The target is an OmpA family protein from Burkholderiaceae, possibly a single domain of it.

Target sequence: MALLTSPQFKDAVKEIRIEGHTSAAWTGTTDERTAYFKNMELSQARTRSTLEYLLSLQAVRPREKWLIQHVTANGLSSSHPISPDAHSTAVQLANQRVEFRIVTNASDKMDLIAQKLQKNGH

Starting minibinder sequence: GISEAEIFAKILEKLAEKLQEEYGLEVELDPEELSLTVWVPDEDPDEVAEIVIEAFIEAIEEVEEEQ

Backbone model:
């Protein structure tokens, strides 16, 4: 419990992304642009609702300020299909998903370590 | 000593194991970025979000006990 509020944990987490993904299709249209933006709206609404729910949990309240600063709600529409074969019905159904991506700052820290080694390596 | 990146990698590994083994969720650990992706197809994302956060807390506590 203490680790979630510790400086060590807070420094290690760069972002928690809530990502909404959809198929390329939208019921009632065959126009790709219309489907894309309808699915954008759907995916954005879905991730916003998920973040609102997450922040409503009592277990989360002591960490609310940290979560607001590090959790993002992202609607990506049909831009990132699971497979390039977007025409398969099975793939279209699987593309309807939410992803949670926990991203660290390990790459940034490796860059900083390399900079320090360059300065100290004289 | 163990670096912050190594501690976080252990936490992500435990989190991935919990989500796969206890909850049957599809996950992908990215070793280059030290990041974790959890896929939630067509399920109620609210319930999965709660599961992910609870499992994350448990994974952190387990790694703390190992340190």
């Amino acid at each position: 419990m203490a680790l979630l509020t510790s400086p060590q944990f807070k420094d290690a987490v760069k972002e928690i992304r809530i990502e909404g993904h959809t198929s390329a299709a939208w019921t009632g249209t065959t126009d790709e642009r219309t489907a894309y933006f309808k699915n954008m709206e759907l995916s954005q609404a879905r991730t916003r609702s998920t973040l609102e729910y997450l922040l409503s949990l009592q277990a989360v309240r002591p960490r609310e300020k940290w979560l607001i600063q590090h959790v993002t709600a992202n609607g990506l529409s049909s831009s990132h299909p699971i497979s390039p074969d977007a025409h398969s019905t099975a793939v279209q159904l699987a593309n309807q998903r939410v992803e949670f991506r926990i991203v660290t700052n390990a790459s940034d820290k490796m860059d900083l370590i390399a900079q320090k080694l360059q300065k100290n390596g004289h | 000593g163990i670096s912050e990146a190594e501690i976080f990698a252990k936490i992500l590994e435990k989190l991935a194991e919990k989500l796969q083994e206890e909850y049957g969720l599809e996950v992908e650990l990215d070793p280059e970025e030290l990041s974790l992706t959890v896929w939630v197809p067509d399920e109620d994302p609210d319930e999965v979000a709660e599961i992910v956060i609870e499992a994350f807390i448990e994974a952190i506590e387990e790694v703390e006990e190992e340190q």

Nothing was measured in a lab: every structure and every effect described here was a computed prediction.

The first design combined Phe8→Tyr in the binder's first helix with Asp42→His in a loop. Phe8 had packed on the target's Phe9, Ala12, Val13 and Thr104, while Asp42 had only grazed Gln96 and Arg97. The predicted effect was neutral, so the starting binder remained the parent sequence, the one carried forward for further changes. Tyr8 traded Phe9 for Ala106, probably a similar fit for a similar ring, and His42 rested on Arg46 and Gln96.

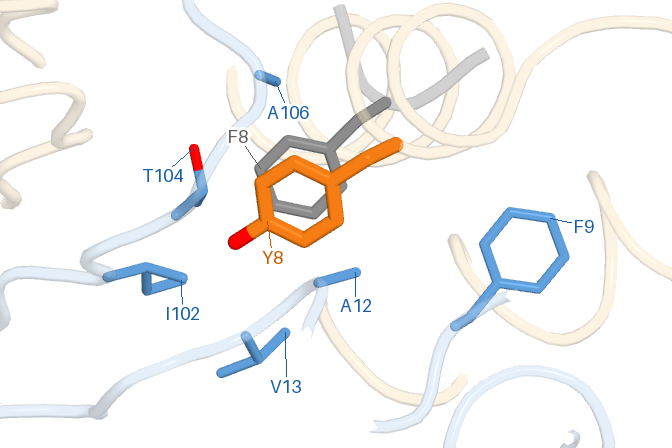
Phe8→Tyr beside target Phe9, Ala12, Val13 and Thr104, with the old side chain gray, the new one orange and target residues blue. Only one of the repeated predictions is pictured each time, with dashes for its possible hydrogen bonds; the description keeps to bonds found in a majority of the models.

Leu12→Phe, in the first helix, came with Leu36→Asp in the second strand. Leu12 had packed on target Ile102, to which Leu36 made a backbone hydrogen bond. Predicted binding hardly changed. Phe12 found no stable contact, but Asp36 kept the bond, which joins main chains and needs no particular side chain.

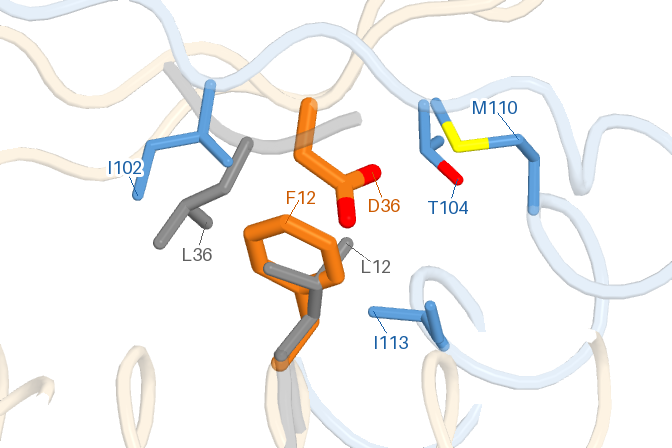
Leu36→Asp and Leu12→Phe near target Ile102 and Thr104, with the old binder laid onto the new pose.

Trp39→Lys and Glu50→Ile followed. On the binder's second strand, Trp39 had lain against target Arg97 and hydrogen-bonded to Glu99; in the second helix, Glu50 had bonded to Tyr53 and touched Leu57. The pair was expected neither to help nor to hurt. Lys39 still touched Glu99 and Ile50 packed on Tyr53 and Leu57, suggesting that neither hydrogen bond was essential.

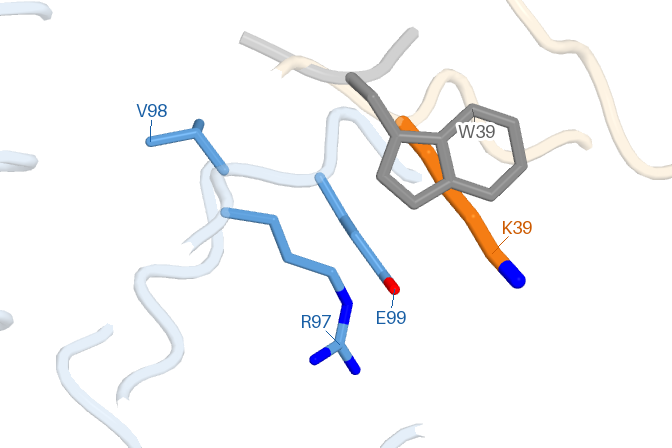
Trp39→Lys beside target Arg97, Val98 and Glu99.

Ala49→Met and Ile53→Tyr enlarged second-helix residues that had packed on the target's Phe100 and Leu54, respectively. The predicted effect was negligible. Both kept their partners, with Met49 also reaching Thr50 and Tyr53 reaching Val60 on the target. This surface apparently had room for more bulk without rewarding it.

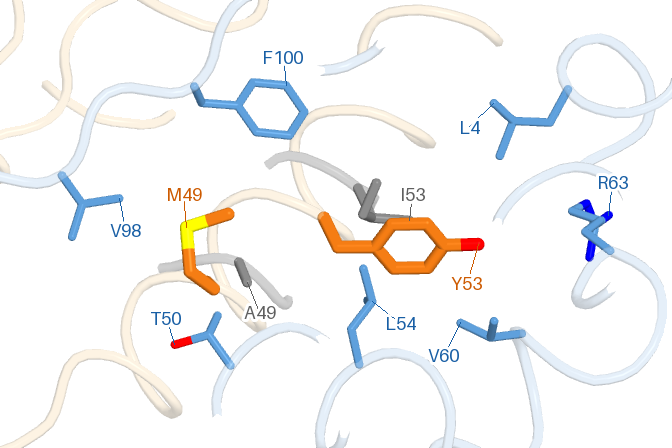
Ala49→Met and Ile53→Tyr among target Thr50, Leu54, Val60 and Phe100.

Leu36→Asp was then paired with Val38→Asp, at strand positions whose backbones had bonded to target Ile102 and Phe100. This design was predicted to diminish binding greatly and was dropped. It could not be placed reliably on the target. Since Asp36 had been tolerated earlier, suspicion fell on Asp38 or the two acids together: aspartate forms strands poorly, and its charge is costly to bury near hydrophobic residues.

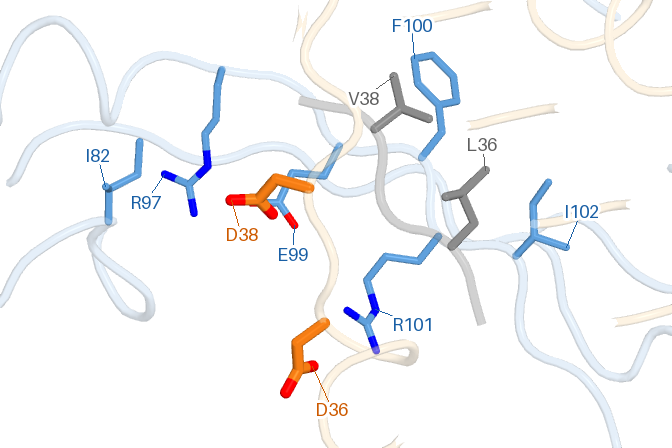
Val38→Asp and Leu36→Asp near target Phe100 and Ile102, with the variant laid onto the earlier design's pose.

Glu33→His altered a binder loop residue that had brushed target Thr104 and Ser107, while Glu50→Ala removed the side chain bonded to Tyr53. The prediction stayed level with the parent sequence. His33 only skimmed Arg101 and Ile102, and Ala50 still touched Tyr53, again suggesting that the hydrogen bond was dispensable.

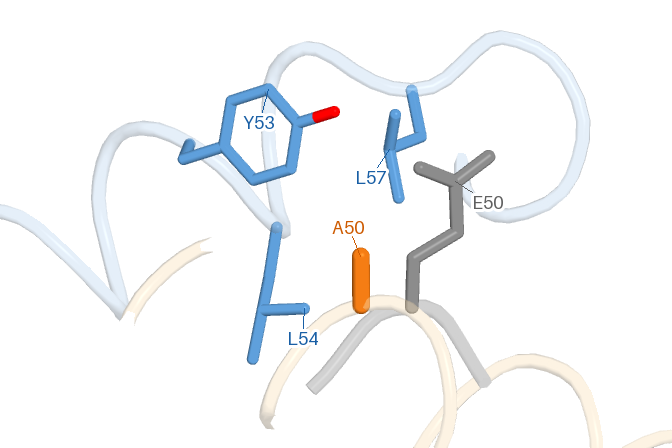
Glu50→Ala facing target Tyr53, Leu54 and Leu57.

Ile7→Pro, in the first helix, accompanied Leu36→Glu. Ile7 had made only glancing contact with target Gln8, and Leu36 had supplied the backbone bond to Ile102. No real change in binding was predicted. Pro7 had no lasting contact, while Glu36 preserved the bond. Proline disrupts helices, but this position probably had little to lose.

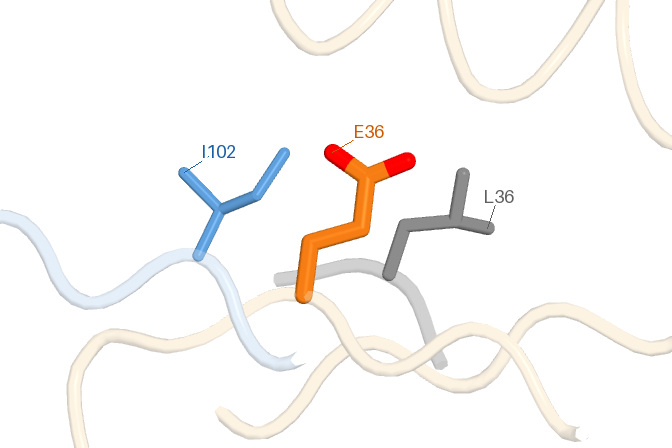
Leu36→Glu beside target Ile102.

Another design joined Asp42→Glu with Ile57→Trp. Asp42 had lain loosely by target Gln96 and Arg97, and Ile57, in the second helix, had packed on Leu4. The predicted effect was positive, and this became the parent sequence. The binder shifted its pose, with Glu42 forming a salt bridge to Arg46 and Trp57 packing on Val60, Arg63 and Leu67. The longer acid's reach and the broad ring's cover of nonpolar surface could each have contributed.

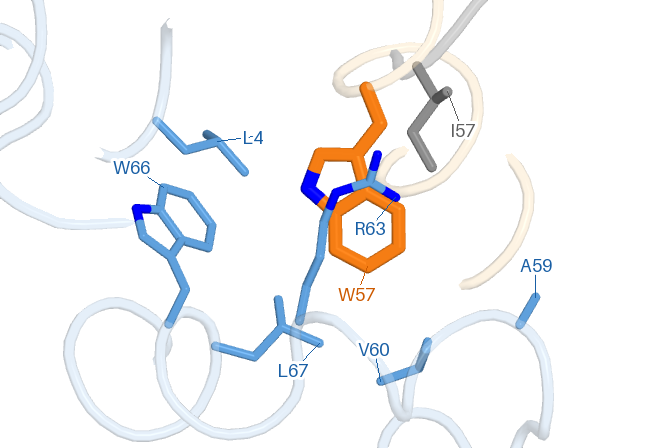
Ile57→Trp among target Leu4, Val60, Arg63 and Leu67.

Ile7→Pro, Glu13→Tyr and Glu64→Tyr came together. In the first helix, Ile7 now touched target Leu3 and Glu13 formed a salt bridge with Lys116; late in the second, Glu64 hydrogen-bonded to the backbone of Met1, Ala2 and Leu3. The expected effect was neutral. None of the new residues held a steady contact, so these links to the target's ends seemed expendable, perhaps offset by new contacts from binder Phe8 and Leu34 to Ala106.

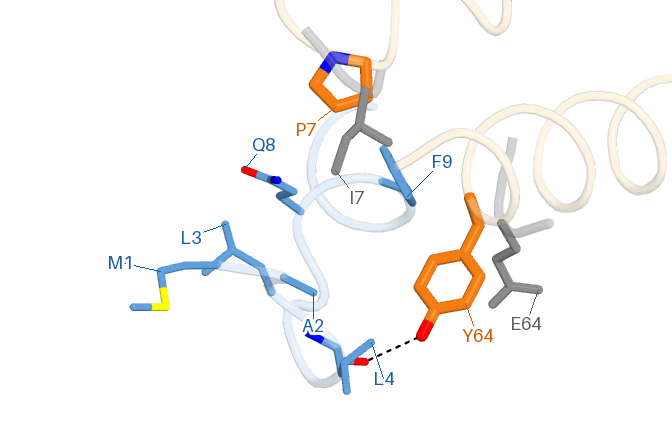
Glu64→Tyr and Ile7→Pro near target Met1, Ala2, Leu3 and Gln8.

Leu29→Phe and Glu64→Leu were tried next. Leu29, on the binder's first strand, had packed against target Met110, Ile113, Ala114 and Leu117, while Glu64 had held the start of the target chain. The replacements were expected to hurt, and neither was kept. Phe29 lost that hydrophobic cluster, and Leu64 merely touched Leu3. Because Tyr64 had shed the same hydrogen bonds without penalty, a poor fit of the ring at 29 was the likelier cause, though unproven.

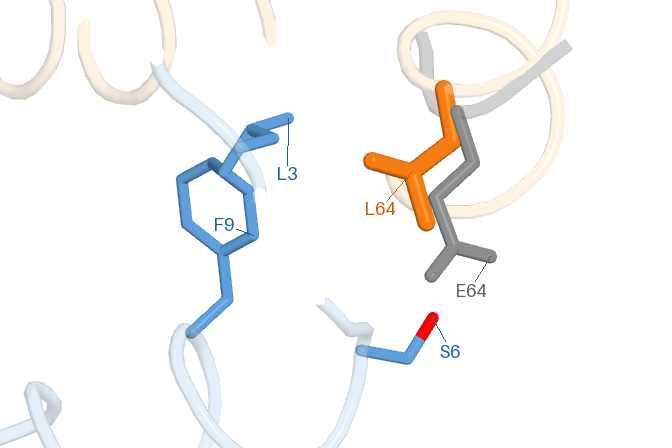
Glu64→Leu near target Leu3, Ser6 and Phe9, with the old binder laid onto the new pose.

Glu4→Asn in the first helix was combined with Leu36→Glu and Ala49→Glu. The old residues had touched target Gln8, the Ile102 backbone and Phe100, respectively. The predicted effect was negative, and the parent sequence stood. The pose moved: Asn4 met Ala12, Glu49 turned to Arg46 and Thr50, and Glu36 bonded to Phe100 instead of Ile102, so the strand pairing had slipped. Glu36 had been tolerated before, making a charge at the Phe100-facing position 49 a plausible culprit.

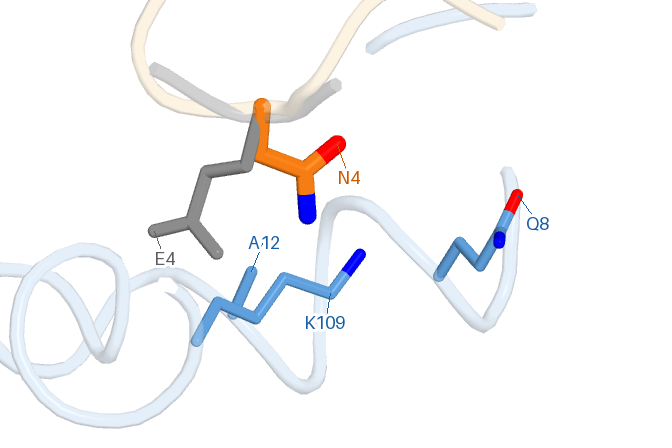
Glu4→Asn near target Gln8, Ala12 and Lys109, with the old binder laid onto the new pose.

Glu4→Ser and Glu42→Ala removed two binder acids, one resting on target Gln8 and the other salt-bridged to Arg46. The design was predicted to boost binding and became the parent sequence. Ser4 scarcely met Gln8 and Phe9, whereas Ala42 packed on Arg46, Gln96 and Arg97 and made a backbone bond to Gln96. A small side chain may have let the loop approach and extend the strand pairing, though Ser4 could share the credit. The salt bridge was evidently unnecessary.

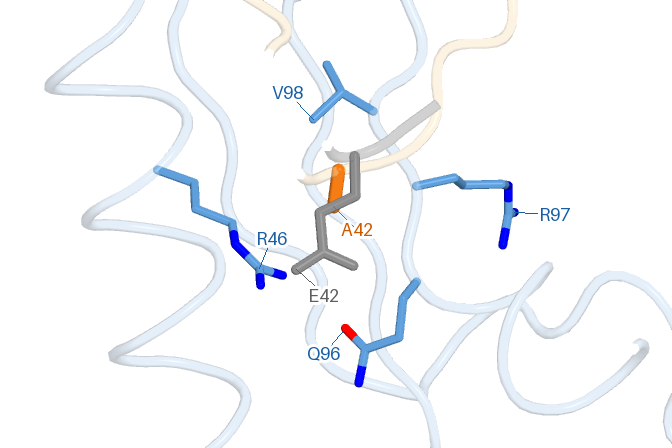
Glu42→Ala beside target Arg46, Gln96, Arg97 and Val98.

Ile11→Gln and Leu12→Ile changed first-helix neighbors that now only grazed target Leu3 and Ile102. Binding was predicted to diminish, so both were discarded. Gln11 brushed Gln8 and Ile12 packed on Ile113, but the pose shifted, separating binder Ile53 from Ile16 and Trp57 from Met1 and Leu67. Altered packing between the binder's own helices may have passed the disturbance along.

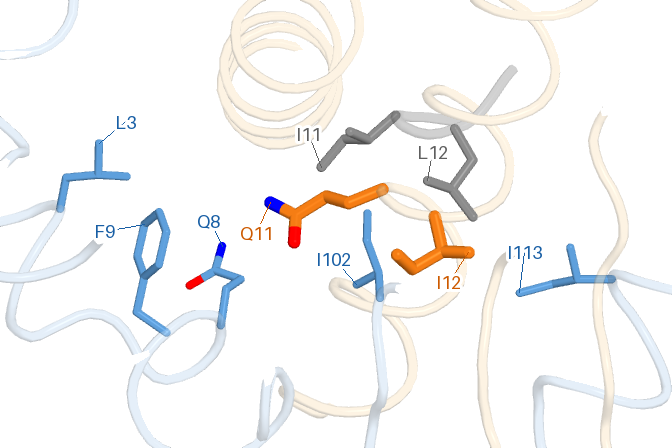
Leu12→Ile and Ile11→Gln near target Leu3, Gln8, Ile102 and Ile113.

Leu34→Phe, on the second strand, came with Ile53→Val. Leu34 had bonded to target Thr104 through the backbone and packed on Ala106, while Ile53 had nestled against Ile16, Leu54 and Leu67. The predicted effect was strongly negative, and the design was set aside. Phe34 still bonded to Thr104 but lay on Ser107 and Met110, and Val53 reached only Leu54. Valine may have underfilled a site that had earlier accepted tyrosine, or Phe34 may have strained the strand's fit.

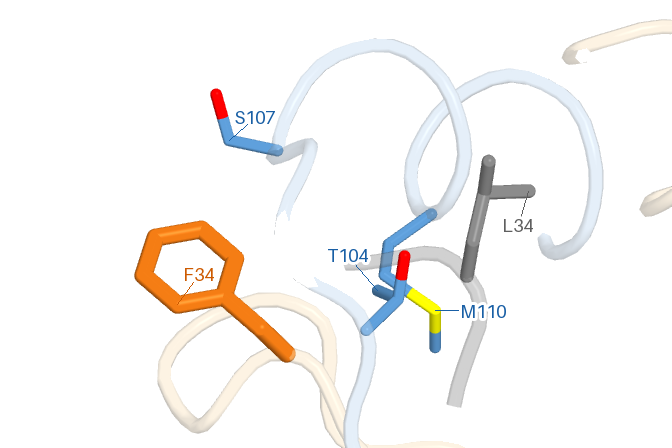
Leu34→Phe near target Thr104, Ser107 and Met110, with the old binder laid onto the new pose.

Ser35→Glu and Leu36→Ala changed adjacent strand residues, the first barely reaching target Ile102 and the second bonded to its backbone. They were expected to help, and both entered the parent sequence. Glu35 formed a salt bridge with Arg101 and packed on Val103, while Ala36 kept the backbone bond. Neighboring strand side chains point opposite ways, and position 35 apparently faced the arginine. That charge pairing was the likelier benefit, although it was not tested alone.

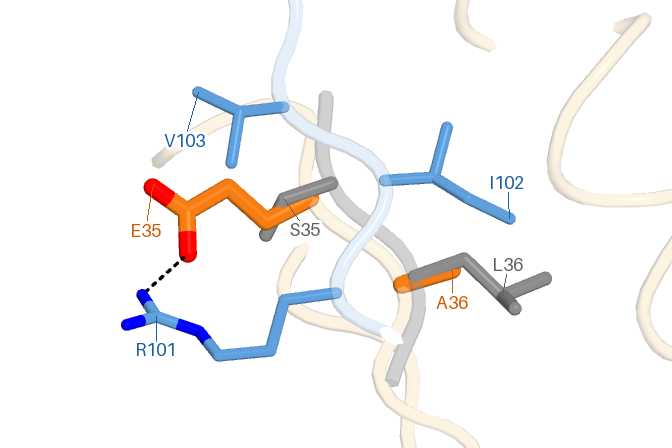
Leu36→Ala and Ser35→Glu along target Arg101, Ile102 and Val103.

Ser4→Thr was made alongside Asp46→His and Glu54→Leu, both in the second helix. Ser4 had hydrogen-bonded to target Asp108, Asp46 had bonded to Thr50 and touched Tyr53, and Glu54 had skimmed Ala59. The predicted effect was positive, giving a new parent sequence. Thr4 packed on Phe9, Leu54 settled on Ala59, and His46 bonded to Ser49 while packing on Thr50 and Tyr53. Each offered more surface suited to these uncharged partners, so any could have contributed.

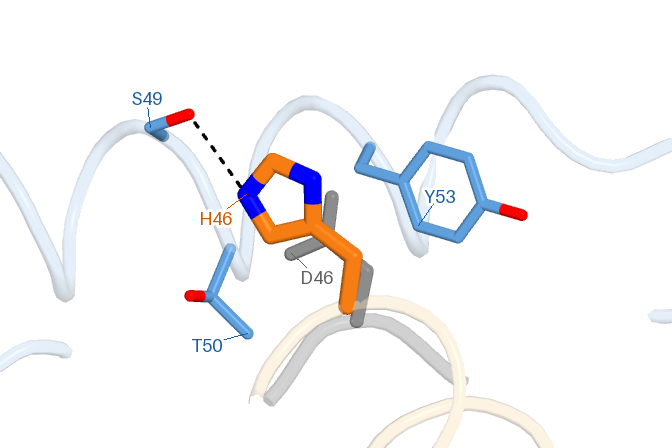
Asp46→His against target Ser49, Thr50 and Tyr53.

Phe8→Ala, Ala49→Gly and Ile60→Met altered all three of a set of nonpolar contacts. Phe8 had covered target Ala12, Val13 and Thr104, Ala49 had touched Phe100, and second-helix Ile60 had packed on Met1, Leu3 and Leu4. Predicted binding was essentially unchanged, and the parent sequence was retained. Ala8 kept only Thr104, Met60 kept only Leu4, and Gly49 hardly reached the target. The contacts did not readily explain this tolerance, though other first-helix residues gained some packing.

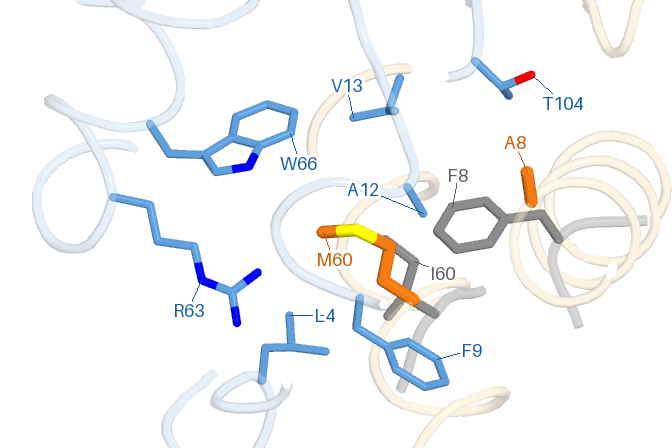
Ile60→Met and Phe8→Ala near target Leu4, Ala12, Val13 and Thr104.

The best design overall carried Glu4→Thr, Ser35→Glu, Leu36→Ala, Asp42→Ala, Asp46→His, Glu54→Leu and Ile57→Trp. It was predicted to bind far better than the starting binder, with a confidently modelled interface.

Final sequence: GISTAEIFAKILEKLAEKLQEEYGLEVELDPEELEATVWVPAEDPHEVAEIVILAFWEAIEEVEEEQ

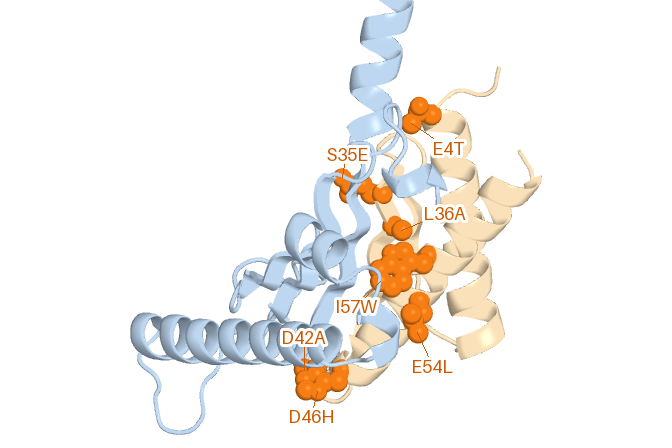
The whole final complex, with the target pale blue, the binder pale orange and side chains that differ from the start as orange spheres.

For this target, the predictions favored a binder strand paired with the target's exposed strand, with backbone bonds from binder positions 34, 36, 38, 40 and 42 to Thr104, Ile102, Phe100, Val98 and Gln96. The favored side chains were leucine at 34, an acid at 35 facing Arg101, valine at 38 and 40, and alanine at 42, while 36 accepted several kinds.

Beside that strand, they favored a largely hydrophobic helix face: small nonpolar residues around target Phe100, isoleucine at 53 against Ile16, Leu54 and Leu67, phenylalanine at 56 against Val13, Trp66 and Ile102, and tryptophan at 57 against Val60, Arg63 and Leu67. At the rim, the best design used histidine at 46 against target Ser49 to Tyr53, leucine at 54 on Ala59 and threonine at 4 on Phe9.

The predictions disfavored designs with acids at binder 38 or 49, phenylalanine at 29 or 34, valine at 53, or the Gln11 and Ile12 pair. Each of these came with other replacements, so they are cautions about combinations more than rules for single residues.